A glutamine set among the hydrophobic side chains of a β-sheet marks this site on an RCK C-terminal domain-containing protein from unclassified Synechococcaceae. The binder is an antibody Fv. All structures and binding outcomes here are computed, with no experiment behind them.

Target sequence: MKDIAPVTMQVWIQPHSLYAGKRLSDIPLPEGCYLLGLVRDHRLLEDNSDLEIEINDYILAVALDPTHTAHLDSVLKRIEKHIEMTGAE

Starting design: VH: QVQLVQSGAEVKETGESLNISCKVSGNSFTYDYISWVRQMPGNGLEWMGRIYPGDSDTNYRPSFQGHVTISADKSTSTAYLQWRSLKASDTAMYYCARQRGFDPDGPFDYKGFDIWGQGTMVTVSS VL: EIVMTQSPLTLPVTPGAPASISCRSSQSSPSRFGPRLIDWYLQKPGQSPQLLIYLTASRFSGVPDRFSGSGSGTDFTLKISRVEAEDVGVYYCMQSFSSADFGQGTRLEIK

Predicted structure:
């Protein structure tokens, strides 16, 4: 139990991602989960502005409680409603 | 068993050029950041900048921008810290350190500066 | 530009006693990126720095469990439950994976 530690993840923003064209503030993060940064063209973007997410960005995030990792992963990987409804694409 | 092996100690005069190296052994050079860290005598650690060897993207602490050049050679898995014209205030220990980077095909595995070189002492006399 | 400020700068400790080192970031409220996470490093006399703790609370491989990290927001703490002679050195904090600079260091000494 004393080895419980934050879990980080890197999520590729695919062309059909729900978040392409959205802002970082639009992501409905689970409790205890946070964004660490946005990587574009191998550069970590550190701007204070509410950045617009582009296709092929990588979102870096952390779940401070590891039991929230699956929820965070599923939130960040959400895709366009049509594709999500079919479950295949 | 990634190791960072730095070039040997240097004794120089002001105005001379210098190139020190950090050779990375093992299979992680392309996707790992290599940072350079200065430690002036009797002082703390000071991050100078980093390079992503995959595309040679570099970032510098503003106080070092224009004074040093960080570069990498993928064919030899070696990162470099270069001065065109040394100052006496460049007398310091210089470390290279590895940070796991963003492998698009692998898991994000951040662990800070988990591997450090042995250091290169640079002494610049006026 | 994030400044990491450590306290105390010198920490004399009796062998076997606990020790606590504080690190504070200058940025009180990160805008888009949530709370900061930090790493802790130890530089033993005559050696290169070594990683102790990453992501605020994760112990690096081989680090004894007497070392623990905690904190959130701008305030972070490294604790050593029972200081041993081999723990002597200078402790540095730095913001995780960001291009922030190191804290100024805390020299741990046996008294």
């Amino acid at each position: 139990m004393k080895d419980i530690a934050p879990v980080t993840m890197q999520v590729w923003i695919q062309p059909h991602s729900l978040y392409a064209g959205k802002r970082l503030s639009d992501i409905p993060l689970p409790e205890g989960c946070y964004l660490l940064g946005l990587v574009r063209d191998h550069r970590l973007l550190e701007d204070n502005s509410d950045l617009e997410i582009e296709i092929n960005d990588y979102i870096l995030a952390v779940a401070l409680d590891p039991t929230h990792t699956a929820h965070l992963d599923s939130v960040l990987k959400r895709i366009e409603k049509h594709i999500e409804m079919t479950g295949a694409e | 068993q990634v190791q960072l092996v730095q070039s040997g100690a240097e004794v120089k005069e002001t105005g001379e050029s210098l190139n020190i190296s950090c050779k990375v052994s093992g299979n992680s050079f392309t996707y790992d950041y290599i940072s350079w860290v200065r430690q002036m005598p009797g002082n703390g650690l000071e991050w100078m900048g980093r390079i992503y060897p995959g595309d040679s993207d570099t970032n510098y602490r503003p106080s070092f921008q224009g004074h040093v050049t960080i570069s990498a050679d993928k064919s030899t898995s070696t990162a470099y810290l270069q001065w065109r014209s040394l100052k006496a205030s460049d007398t310091a220990m210089y470390y290279c350190a590895r940070q796991r980077g963003f492998d698009p095909d692998g898991p994000f595995d951040y662990k800070g500066f988990d591997i450090w070189g042995q250091g290169t002492m640079v002494t610049v006399s006026s | 530009e994030i400044v990491m400020t450590q306290s105390p700068l010198t920490l004399p400790v009796t062998p076997g006693a606990p020790a606590s080192i504080s690190c504070r970031s200058s940025q009180s409220s990160p805008s888009r990126f949530g709370p900061r996470l930090i790493d802790w490093y130890l530089q033993k006399p005559g050696q290169s720095p070594q990683l102790l703790i990453y992501l605020t609370a994760s112990r690096f491989s081989g680090v004894p469990d007497r070392f623990s990290g905690s904190g959130s927001g701008t305030d972070f703490t490294l604790k050593i439950s029972r200081v041993e002679a081999e723990d002597v050195g200078v402790y540095y904090c730095m913001q995780s994976f960001s291009s922030a600079d190191f804290g100024q260091g805390t020299r741990l000494e046996i008294k």

Binder residues carry HC (heavy chain) or LC (light chain), and all others belong to the target. Numbering runs sequentially along each chain, not by an antibody scheme. Each trial mutates the current lead, initially the starting design.

Trial 1. Does HC Y31K + LC A57S raise predicted binding?

Result: It doesn't; predicted binding is flat, and the lead stays. HC position 31 makes no lasting contact as tyrosine or lysine, and LC S57 only grazes target P6. Elsewhere, contacts form with target Y58 and E46 while those with S49 disappear.

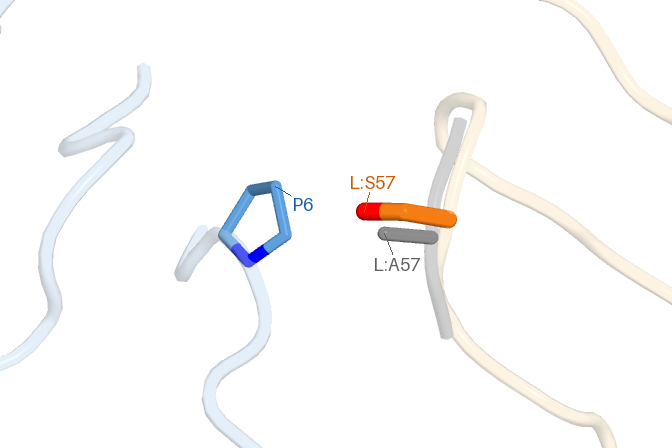
LC A57S near target P6, with the old side chain gray, the new one orange and the target blue. Only one of the repeated predictions is pictured each time, with dashes for its possible hydrogen bonds; the text follows the consensus of the predictions, so the two can differ.

Trial 2. Should HC F102D + HC F108S bind worse than the current lead?

Result: Yes, far worse in the prediction. Both CDR-H3 phenylalanines rest on target Q10 and L60, with HC F102 also covering target V39 and HC F108 target T8. The variant cannot be placed reliably, probably because small polar groups cover this largely hydrophobic surface poorly.

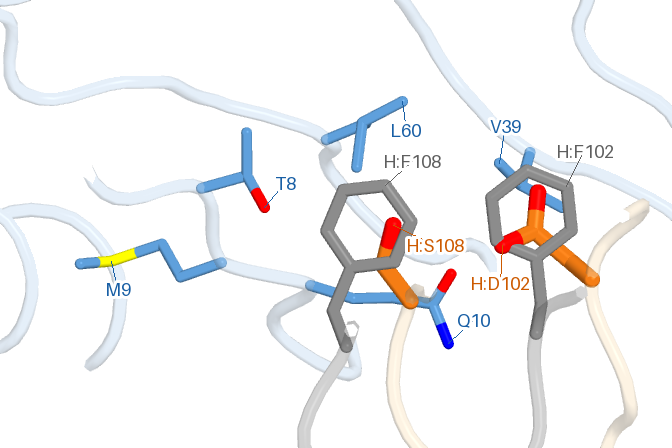
HC F102D + HC F108S with target T8, Q10, V39 and L60.

Trial 3. Claim: HC Y33I + HC F108Y improves on the current lead. Agree or disagree?

Result: Disagree; it is predicted to bind far worse, with no dependable pose. HC Y33 has no steady target contact to lose. The added hydroxyl at HC 108 may fit badly near target T8 and L60, or HC Y33 may support the binder's loops.

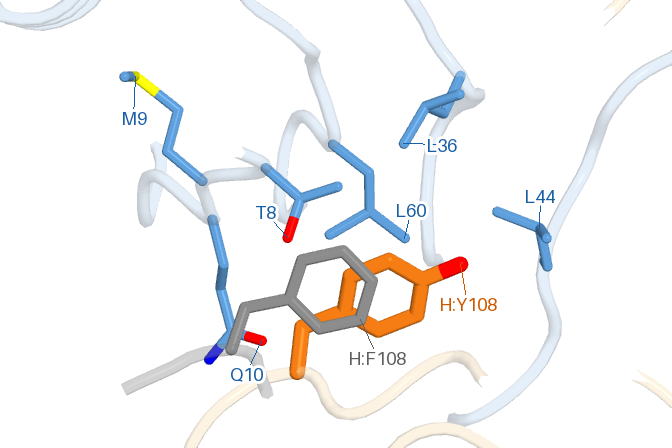
HC F108Y with target T8, Q10, L36 and L60.

Trial 4. Does HC D55G + LC R32K make the binder less effective?

Result: No, it is modelled as more effective and becomes the current lead. In CDR-L1, LC R32 touches target S49 and forms a salt bridge with D50. The lysine instead lies against target S25, L29 and L35, with hydrogen bonds to the backbones of I27 and L35. HC G55 brushes target H42, where the aspartate had no steady contact. Either mutation could be responsible.

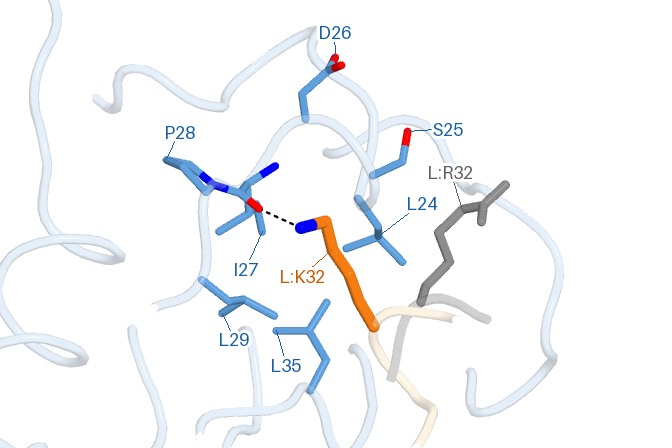
LC R32K, with the binders superimposed, near target S25, I27, L29 and L35.

Trial 5. Is complex formation favored or disfavored by HC F102Q + LC R36W?

Result: Strongly disfavored in the model, which finds no convincing pose. Glutamine removes the ring lying on target Q10, V39 and Y58, a plausible cause. LC R36 has no regular target partner, but a bulky tryptophan could disturb CDR-L1.

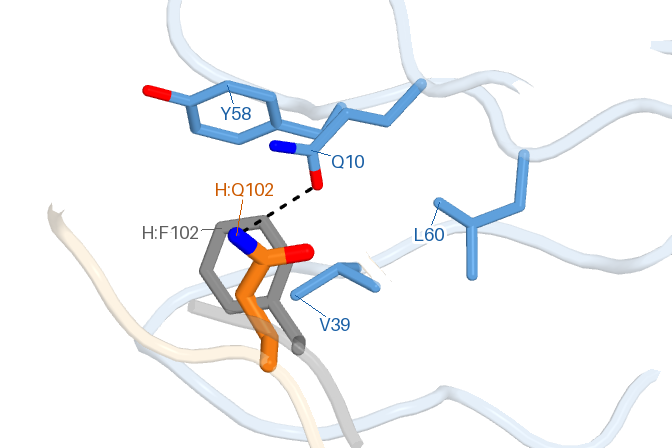
HC F102Q with target Q10, V39, Y58 and L60.

Trial 6. Is HC F102L + HC F108V a stronger binder than the current lead?

Result: No, it is predicted to be much weaker, and its placement is uncertain. In the lead, HC F108 spans target T8, M9, Q10, L36 and L60, while HC F102 reaches target V39 and Y58. Both replacements are hydrophobic, so ring size and flatness seem to matter in at least one position.

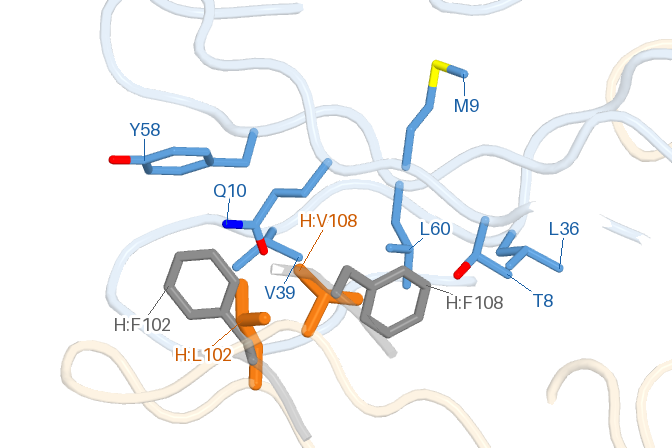
HC F102L + HC F108V with target T8, Q10, V39 and L60.

Trial 7. Does LC F33I + LC S98Y raise predicted binding?

Result: It does, and this becomes the current lead. LC I33 keeps the phenylalanine's contacts with target L24 and L35, trading L36 and G37 for D47. In CDR-L3, where serine only skimmed target E46, LC Y98 lies along target L44, L45 and E46. HC D57 also gains a hydrogen bond to the target L44 backbone, and LC L37 meets target Y34, so the benefit may be spread out.

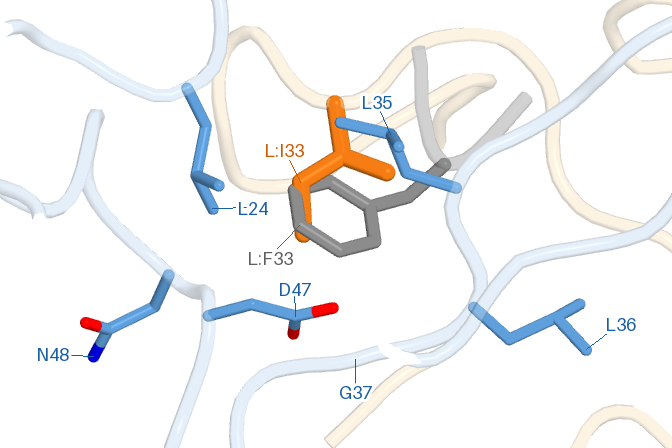
LC F33I with target L24, L35, L36 and D47.

Trial 8. Should HC G55D + LC P30R + LC K32R bind worse than the current lead?

Result: Yes, it is expected to bind far worse. HC D55 and LC R32 gain salt bridges to target R43 and D50 respectively, and LC 30 shifts its faint contact from target N48 to D47. However, the bond to the target L44 backbone and the packing on Y34 vanish. Those losses may outweigh the salt bridges, which often add little when exposed to water.

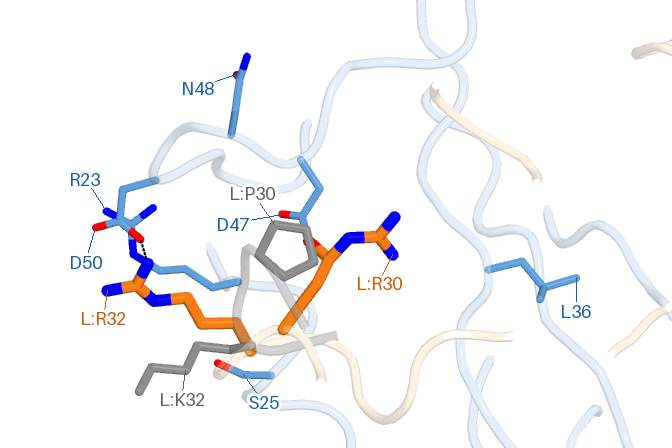
LC P30R + LC K32R with target D47, N48 and D50.

Trial 9. Claim: HC F102N + HC F108N + LC Y54F beats the current lead. Agree or disagree?

Result: Disagree; computed binding is far worse, and no reliable pose emerges. The framework residue LC Y54 hardly reaches target P6, so the likelier cause is replacing both rings around target Q10 with small amides.

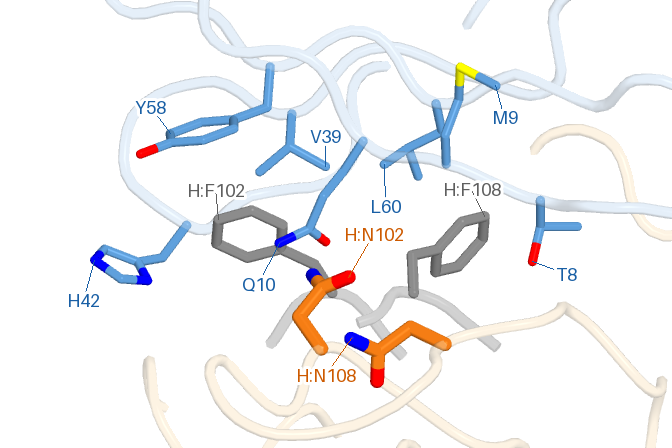
HC F102N + HC F108N, overlaid on the lead's pose, with target T8, Q10, V39 and L60.

Trial 10. Does HC F102Y + LC P30R + LC Y98N make the binder less effective?

Result: No, it is predicted to be more effective and becomes the current lead. HC Y102 keeps a ring on target Q10, V39 and Y58 and adds L60. LC R30 forms a backbone-to-backbone hydrogen bond with target D50, where proline only grazed N48. LC N98 exchanges the tyrosine's packing for a hydrogen bond to target D47. This trial cannot divide the credit.

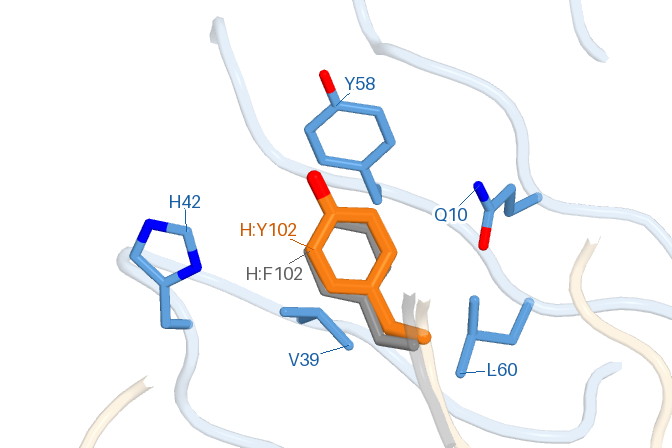
HC F102Y with target Q10, V39, Y58 and L60.

Trial 11. Is complex formation favored or disfavored by HC Y52D + HC Y102F + LC N98Y?

Result: Heavily disfavored in the prediction. HC 52, in CDR-H2, loses its hold on target H42, and hydrogen bonds to target L44 and D47 disappear. HC F102 keeps the tyrosine's contacts, and LC Y98 returns to target L44 through E46. Both served in an earlier lead, making HC Y52D the main suspect.

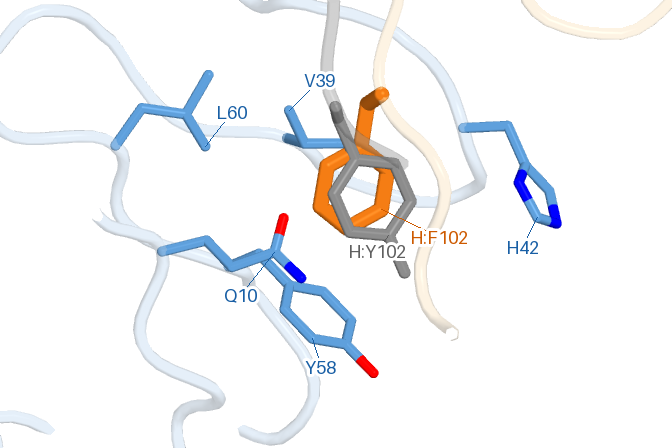
HC Y102F with target Q10, V39, H42 and Y58.

Trial 12. Is HC Y33F + HC F108I a stronger binder than the current lead?

Result: No, it is modelled as much weaker, without a trustworthy pose. Branched isoleucine probably cannot match the ring's spread across target T8, M9, Q10, L36 and L60. HC Y33 only brushes target L44, though losing its hydroxyl may also matter.

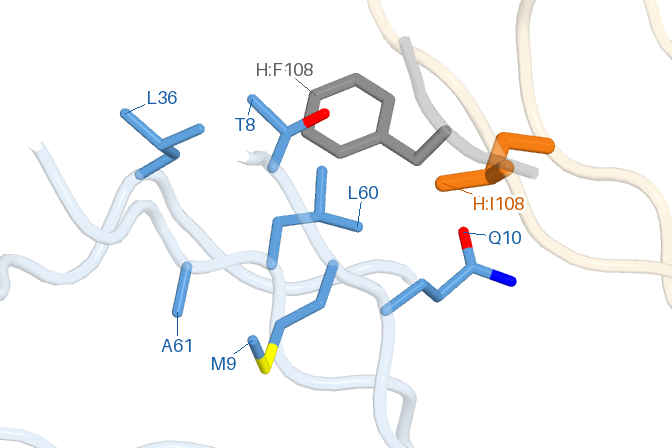
HC F108I with target T8, Q10, L36 and L60.

Trial 13. Does HC Y102F + LC R30P raise predicted binding?

Result: It doesn't; predicted binding is about level, and the lead stays. HC F102 still covers target Q10, V39 and Y58. Hydrogen bonds to target D50 and D47 are lost, while HC P104 picks up target H42. Undoing these two mutations from trial 10 costs little, which points to LC Y98N for that gain, although the contacts do not explain why.

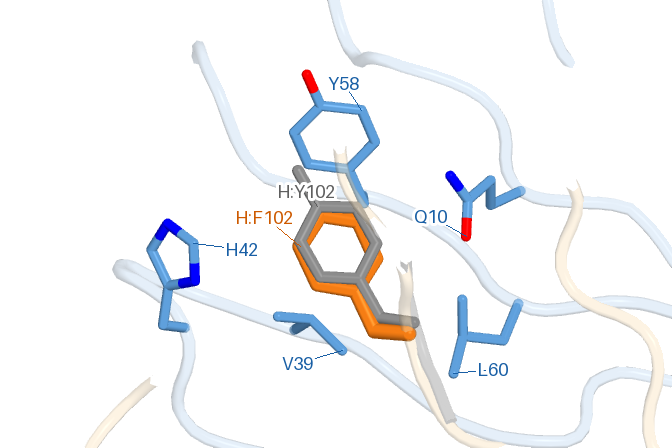
HC Y102F with target Q10, V39, Y58 and L60.

Trial 14. Should LC Y54F + LC L55F + LC R59K bind worse than the current lead?

Result: No, it is expected to bind about the same, so the lead stays. LC F54 settles against target P6, and LC F55 reaches beyond it to target T8, L36, V62 and L64. LC K59 loses the arginine's salt bridge to target D3, perhaps offsetting the extra packing.

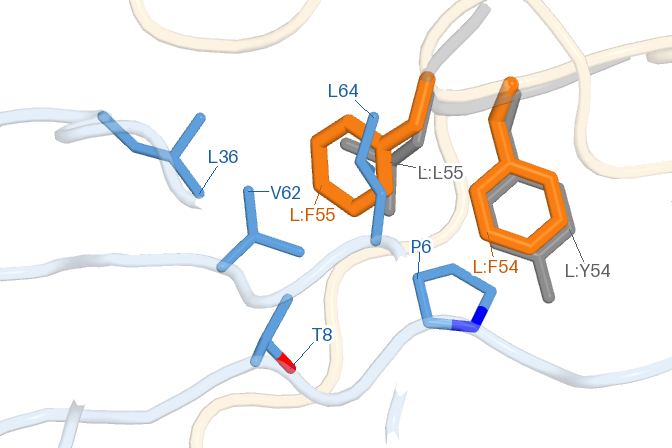
LC Y54F + LC L55F with target P6, T8, V62 and L64.

Trial 15. Claim: LC Y54R + LC S58E binds better than the current lead. Agree or disagree?

Result: Disagree; predicted binding is far worse, with no clear pose. In the lead, LC S58 rests on target P6 and LC Y54 grazes it. Long charged side chains probably suit that nonpolar ring poorly, though the framework mutation could also unsettle nearby loops.

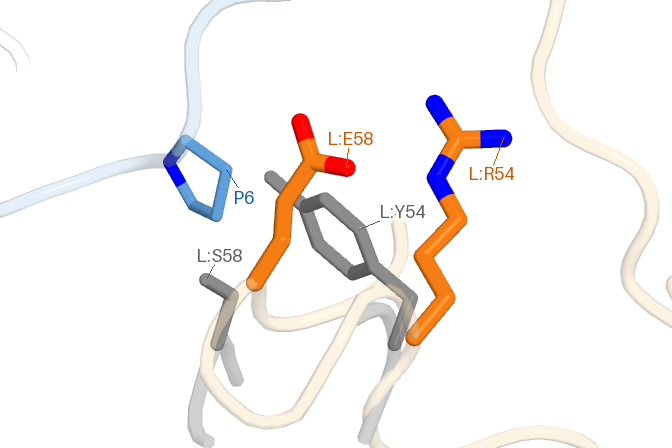
LC Y54R + LC S58E near target P6.

The best design is the lead from trial 10, predicted to bind far better than the start. It carries HC D55G + HC F102Y + LC P30R + LC R32K + LC F33I + LC S98N.

Final design: VH: QVQLVQSGAEVKETGESLNISCKVSGNSFTYDYISWVRQMPGNGLEWMGRIYPGGSDTNYRPSFQGHVTISADKSTSTAYLQWRSLKASDTAMYYCARQRGYDPDGPFDYKGFDIWGQGTMVTVSS VL: EIVMTQSPLTLPVTPGAPASISCRSSQSSRSKIGPRLIDWYLQKPGQSPQLLIYLTASRFSGVPDRFSGSGSGTDFTLKISRVEAEDVGVYYCMQSFNSADFGQGTRLEIK

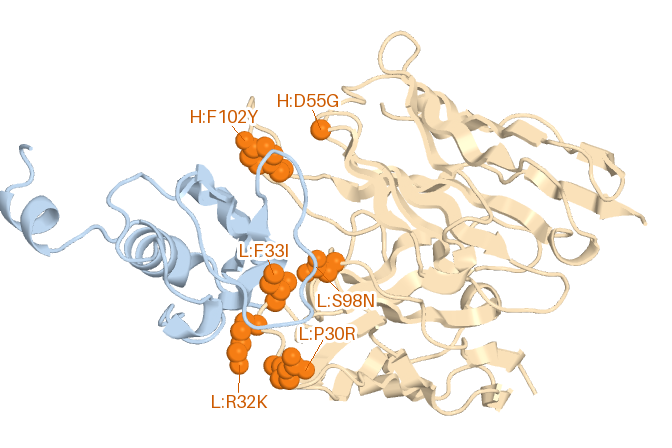
The final complex, with the target pale blue, the binder pale orange and side chains that differ from the start as orange spheres.

The predictions favor two aromatic rings on the sheet around target Q10 and L60: phenylalanine or tyrosine at HC 102, and phenylalanine at HC 108. Every variant replacing HC F108 fares far worse, although none changes it alone. Nearby, the favored designs keep HC Y52 on target H42, acidic HC D57 against target R43, and LC F97 on target L36 and L44.

Along the light chain, the predictions favor hydrophobic LC I33 on target L24 and L35, a small amide at LC 98 near target D47, and lysine at LC 32 together with glycine at HC 55. They disfavor swapping the CDR-H3 rings for polar or aliphatic groups, placing aspartate at HC 52, and putting a pair of charges beside target P6. Extra salt bridges or wider packing do not by themselves ensure better predicted binding.